Designing a minibinder for an invasion associated locus B protein

How does a helix settle on a surface where greasy side chains lie among charged and polar ones? That is the problem posed by the strands of this target, an invasion associated locus B family protein from Hyphomicrobiales, possibly one domain of it. Every structure here, and every gain, loss or tie, is computed rather than measured.

The target: MTSIKSSWGFRRLALSLSVCAAFLPAQTSAAGGPPESPDAAKKTAALPGGAQAVSETFEDWLVACSVAQGKKRCVINQQQTDAKTQQRLIAVELQPRNGGADGLLVLPFGLELDKGATLKAGDAQIGQTLRFKTCVPQGCVVPVSFEQKTLETLYKAAAVVVTAHAENGQTLSFQISLKGFGPALSRASALGE

The starting binder, with two helices and 63 residues: LTEEEMYMLFNLMFLQMDQQMRQQYRRQGGGGDEADRRFNRMIRRLKRRMRREMMDEWRRQQQ

Predicted starting complex, target first:
Amino acid sequence: MTSIKSSWGFRRLALSLSVCAAFLPAQTSAAGGPPESPDAAKKTAALPGGAQAVSETFEDWLVACSVAQGKKRCVINQQQTDAKTQQRLIAVELQPRNGGADGLLVLPFGLELDKGATLKAGDAQIGQTLRFKTCVPQGCVVPVSFEQKTLETLYKAAAVVVTAHAENGQTLSFQISLKGFGPALSRASALGE
Amino acid sequence: LTEEEMYMLFNLMFLQMDQQMRQQYRRQGGGGDEADRRFNRMIRRLKRRMRREMMDEWRRQQQ
Repeated sequence: MTSIKSSWGFRRLALSLSVCAAFLPAQTSAAGGPPESPDAAKKTAALPGGAQAVSETFEDWLVACSVAQGKKRCVINQQQTDAKTQQRLIAVELQPRNGGADGLLVLPFGLELDKGATLKAGDAQIGQTLRFKTCVPQGCVVPVSFEQKTLETLYKAAAVVVTAHAENGQTLSFQISLKGFGPALSRASALGE
Repeated sequence: LTEEEMYMLFNLMFLQMDQQMRQQYRRQGGGGDEADRRFNRMIRRLKRRMRREMMDEWRRQQQ
């Protein structure tokens, strides 16, 4: 007596479809830049060669730019990793802004967050004690904002010392090298125009 | 966190990932100039795709 094949309906060979999706690459973004887009073209700086991303090293600093959806964004960054454990000790990213810079510090876990973090260049404290904003899988985040006067101090210094407190009460210090900082920040600003 | 702050955090995550992938590439012997250029292109494309996808996901979570 018949044994019912439970699922014959799908044998209709859905053959006819998958190839059609593959042609989407031909979708038009024909940016076809007609020549003579005059004034804007003269003053607009794109990334070199129309690249979608640029990465350049300035001693201890990396300049990174990208273009997405017509928006150009340039930053500088640095990280330091413990060579033995490969654990990241500190990272920083800054974006140039109207003669200043804004960004983030990322510090390790295990800090007394309520005591914040302080920055010094030589003997000069940079601004007020900063507050931790949140912790994420990469570490604990401290927003930073440097005015032009602060940057002028940093251009003359060899390093920034970031001071925080461990949960056990010990004072911990992390260094950010400023070797290449000025040229890197200037380059990021120029590329971002 | 703001959108700009999230972008920076993803950049720092990719910086760490980039270092790890380059170490792995070097341990396997790397290659000549063309192989290095292919590796660099692959890394750039991967970071761009992942950043876009992570930003889009974060934006959806803000809805």

Each step swaps binder residues in the parent, the best design so far, and is judged against it.

If I introduce L1->Y, E4->Q and L9->M, does predicted binding go down? Yes, it drops. In the parent, L1 rests against target K133 and T134, E4 grazes target R73, and L9 lies on target L104, V136 and V141. The variant cannot be placed reliably, so its contacts offer no explanation.

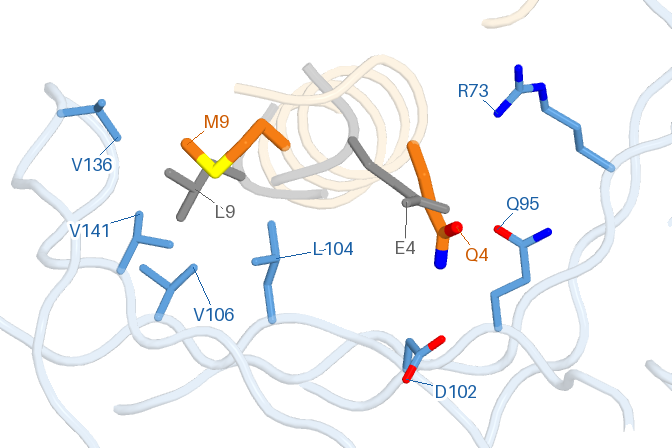
L9->M and E4->Q near target L104, V136, V141 and R73, with old side chains gray, new ones orange and target residues blue. Only one of the repeated predictions is pictured each time, with dashes for its possible hydrogen bonds; the discussion ignores those that don't recur across predictions.

Are L12->I, N40->D and R48->H expected to increase affinity? Yes, a large increase is expected, and this becomes the parent. I12 keeps leucine's contacts with target R88, A91 and E93 and adds V106. H48 meets target Q52 and A53, where arginine had no steady partner, while position 40 stays uninvolved. The binder also repositions, and its E4 forms a salt bridge with target R73. No single swap can claim the gain.

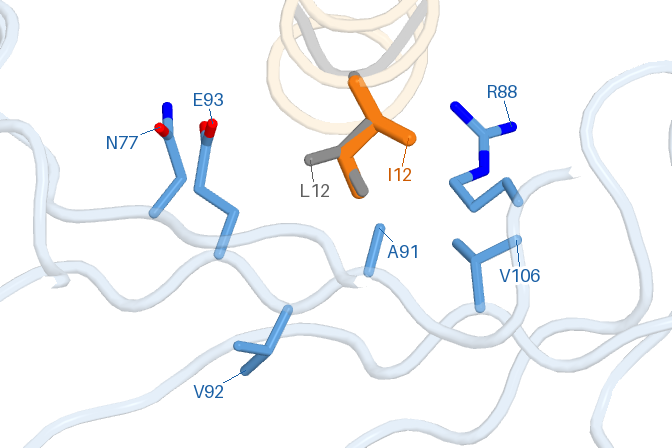
L12->I among target R88, A91, E93 and V106.

Verdict on R52->N? Beneficial, by prediction, and it is carried forward. The arginine had no lasting contact, and the asparagine only brushes target A68. Neighboring binder R51 gains a hydrogen bond to target S66, so the benefit may be indirect.

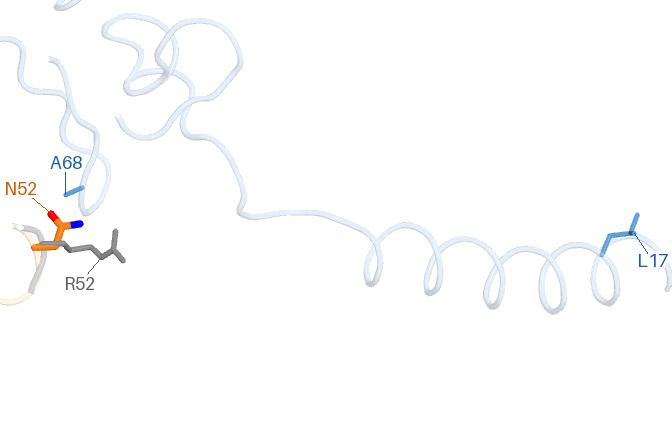
R52->N near target L17 and A68.

Do T2->D, E4->D and L15->D compromise binding? Yes, predicted binding is compromised. Position 2 stays free. D4 keeps the salt bridges to target K71 and R73 but no longer lies along R73. L15 nestled against target N77 and Q79, whereas D15 puts a negative charge near target E93, a plausible source of repulsion.

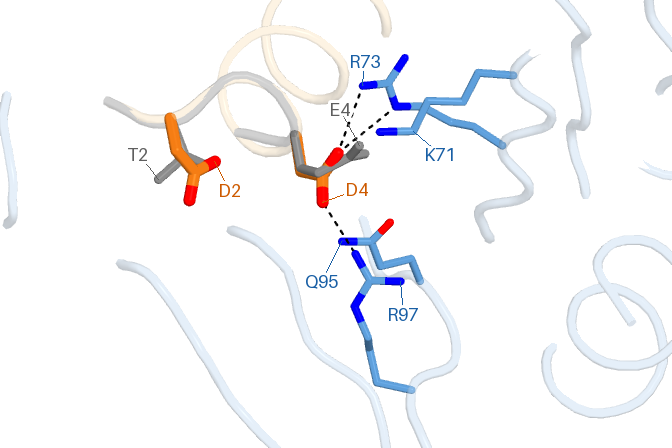
E4->D and T2->D with target K71, R73, Q95 and R97.

With F10->N, L15->E and H48->Q, does modelled binding go down? Yes, steeply. Position 10 skims target Q138 as before. E15 leaves target N77 and Q79 for L62, and Q48 keeps a hydrogen bond to the backbone of target V67 but loses Q52 and A53. The binder moves too, making blame hard to divide.

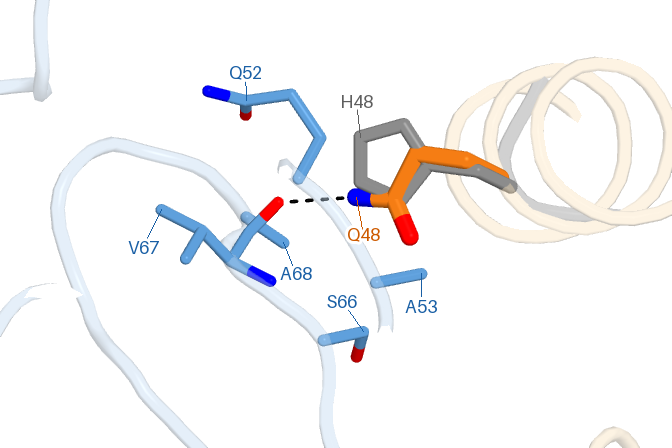
H48->Q beside target Q52, A53 and V67.

Should E4->Y, L9->S and L15->N raise affinity? No; a large decrease is expected. Y4 gives up the salt bridges to target K71 and R73 and leans on D102. The small, polar S9 no longer covers target L104, V136 and V141, and N15 makes only faint contact with target N77, Q79 and E93. Any of these changes could contribute.

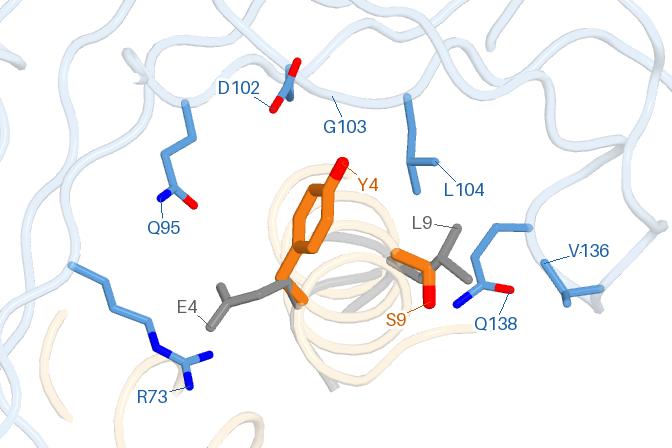
E4->Y and L9->S with target R73, D102, L104 and V136.

What is the verdict on L15->E alone? Strongly detrimental in the model. Glutamate again trades target N77 and Q79 for L62, and binder I12 loses its hold on target R88 and V106. Although leucine's partners are polar, its nonpolar bulk seems to fit against them better. This swap could be enough to explain the earlier loss that included it.

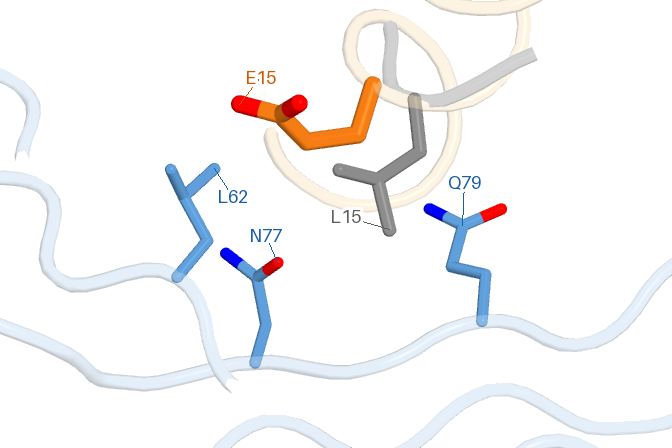
L15->E with target L62, N77 and Q79.

Tell me if L1->N compromises binding. No, predicted binding is about the same, and the parent stays. Leucine's contact with target K133 and T134 gives way to a hydrogen bond with K133. The binder settles differently, gaining some contacts and losing others, which suggests some latitude at its tip.

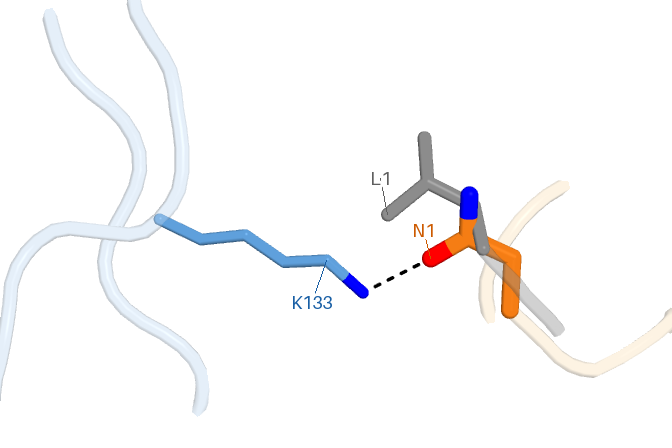
L1->N beside target K133.

If I introduce L1->D, E4->Y and E5->A, does computed binding fall? Yes, sharply. The swaps remove L1's bulk, E4's salt bridges to target K71 and R73, and E5's to target K133. Losing both glutamates beside these positive residues may be costly, but the new complex is too uncertain to show it.

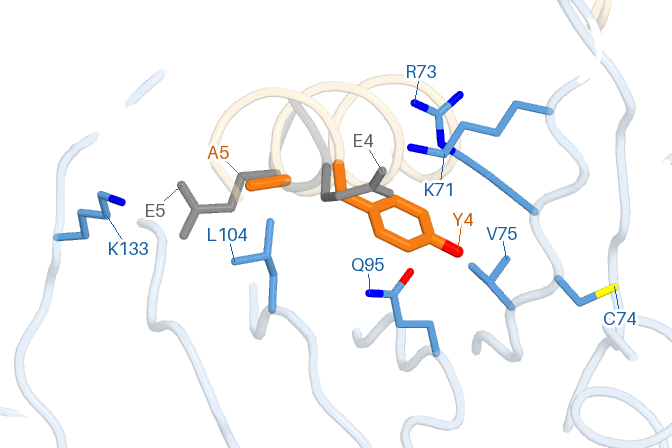
E4->Y and E5->A overlaid on the parent's pose, near target K71, R73 and K133.

Is I12->L expected to increase affinity? No; a decrease is expected. Restoring leucine preserves contact with target R88, A91 and E93 but exchanges V106 for V92. The two side chains are isomers, so shape probably matters, with isoleucine branching closer to the backbone. This reversal supports giving I12 part of the credit for the earlier gain.

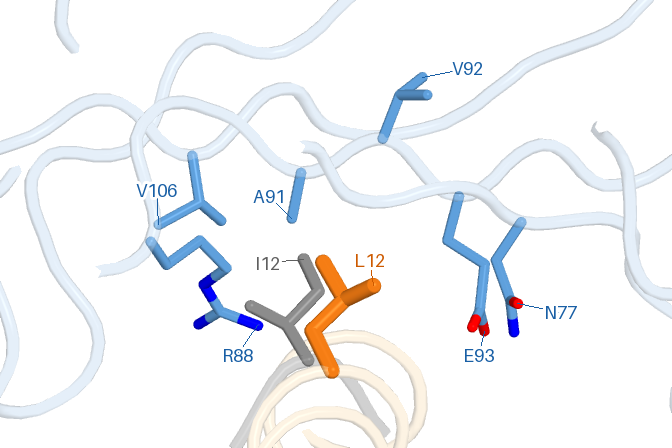
I12->L among target A91, V92, E93 and V106.

Verdict on L9->N? Detrimental, as predicted. Asparagine keeps the backbone hydrogen bond to target Q138 and bonds to it through the side chain too, but abandons target L104, V136 and V141. Polar bonding apparently cannot repay the uncovering of that hydrophobic patch.

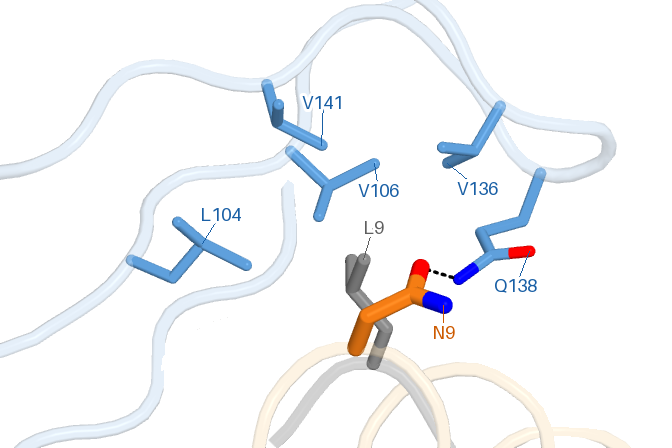
L9->N with target L104, V136, Q138 and V141.

Does E5->F compromise binding? Yes, the model has it weakening. The ring touches target L104 and K133, as glutamate did, but cannot form the salt bridge to K133. The binder shifts and its L1 comes away from target K133 and T134. The charge pair may help hold this end in place.

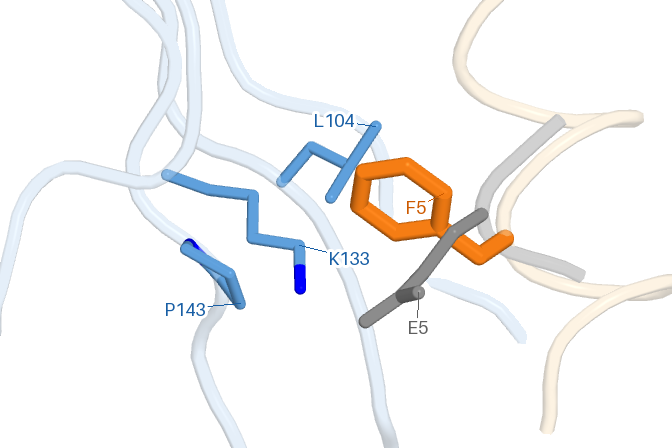
E5->F near target L104, K133 and P143.

With L1->F, I12->E and L15->A, does predicted binding go down? Yes, a long way, and no dependable arrangement emerges. A ring replaces the leucine by target K133, a charge replaces the isoleucine by target V106 and E93, and a methyl replaces the leucine by target N77 and Q79. The last two look chemically costly, though that is only inference.

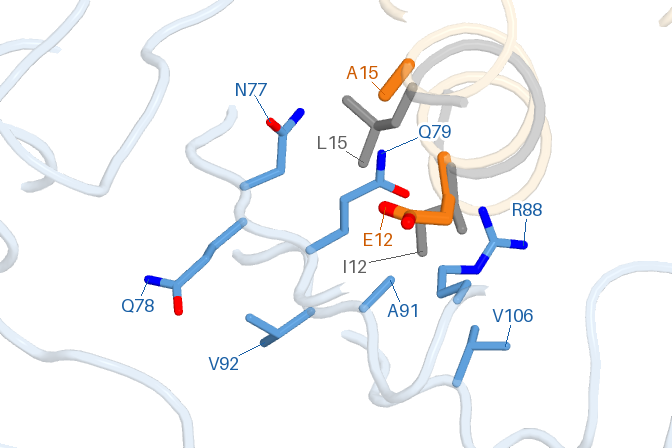
I12->E and L15->A overlaid on the parent's pose, near target N77, Q79, A91 and V106.

Is F10->S expected to improve affinity? No; a large decrease is expected. Phenylalanine only grazes target Q138 and serine has no steady partner, so direct contacts hardly explain it. Binder L9 loses target Q138 and V141, and binder E4 loses target K71, hinting that the ring supports the helix or its placement.

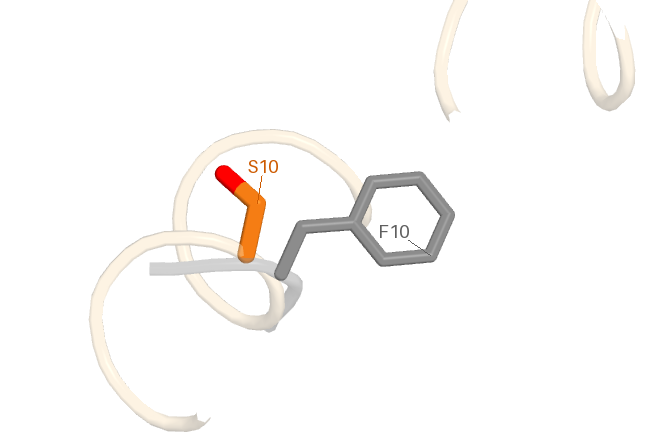
F10->S, with no target residue near enough to be drawn.

And the verdict on L1->S, E3->F and L9->F? Strongly detrimental by computation. The swaps shrink the side chain by target K133 and T134, remove E3's salt bridge to target R73, and put a ring where L9 met target L104, V136 and V141. Crowding is possible, but the variant's position is too doubtful to tell.

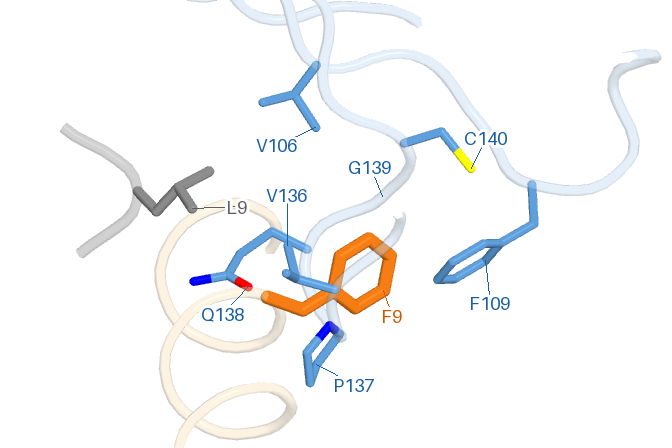
L9->F overlaid on the parent's pose, near target V106, V136 and Q138.

Tell me if E4->D, L15->Q and H48->N compromise binding. Yes, they are predicted to. The shorter D4 keeps its bridge to target R73 and bonds to Q95 but loses K71. Q15 retains target Q79 without N77, and N48 retains target A53 without Q52 or V67. The loss may be shared among them.

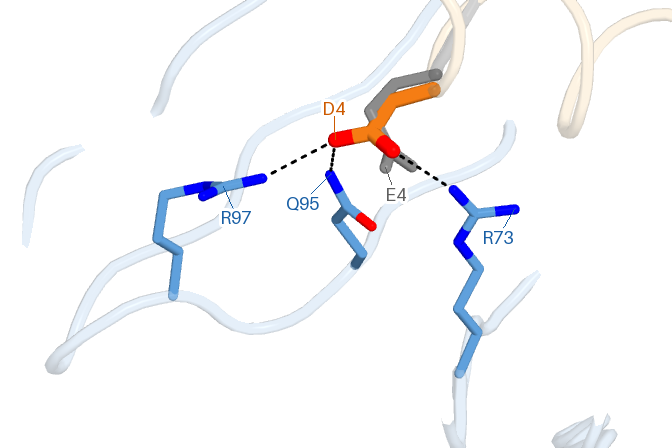
E4->D with target R73, Q95 and R97.

If I introduce T2->D, R41->A and R44->L, does predicted binding go down? No, it goes up, and all three are kept. Positions 2 and 41 have no steady target partner before or after. R44 touched only target V54, while L44 spreads across A53, V54 and S55, and binder Q19 gains a hydrogen bond to target T81. Leucine suits that small, largely nonpolar surface, but its effect is not isolated.

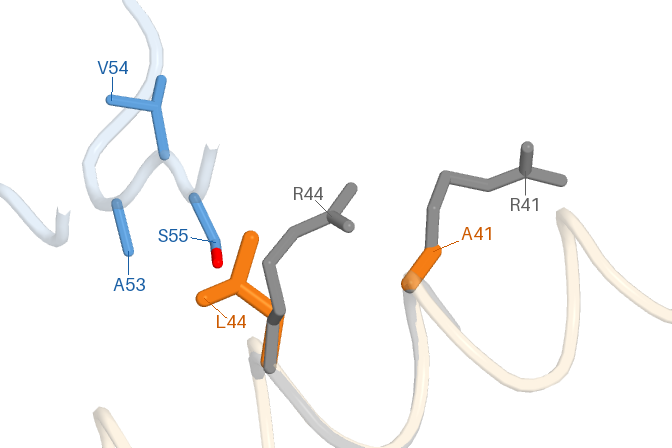
R44->L and R41->A with target A53, V54 and S55.

This is the best design overall, predicted to bind far better than the start, with a confidently modelled interface. It carries T2->D, L12->I, N40->D, R41->A, R44->L, R48->H and R52->N.

The final sequence: LDEEEMYMLFNIMFLQMDQQMRQQYRRQGGGGDEADRRFDAMILRLKHRMRNEMMDEWRRQQQ

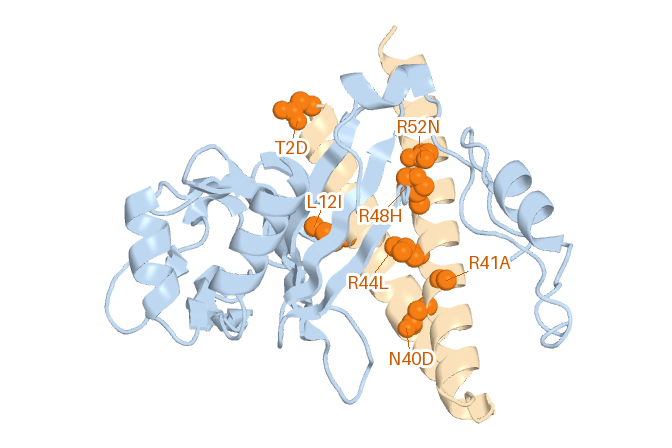
The final complex, with the target pale blue, the binder pale orange and side chains that differ from the start as orange spheres.

So what does this target want? The predictions favor a first helix with well-fitted aliphatic side chains: L9 on the target's L104, V136 and V141, I12 reaching its A91 and V106, and L15 against its N77 and Q79. They favor keeping binder F10, despite its scant contact, and E5 paired with target K133. Binder E3 and E4 complement target R73, and E4 also K71, though neither was changed alone. On the second helix, the favored design has N52, with L44 and H48 along target Q52 to S55, those two having arrived with other swaps.

The predictions argue against polar replacements at binder positions 9, 10 and 15, above all glutamate at 15 and serine at 10. They also disfavor leucine at 12 and trading the charge at 5 for a ring.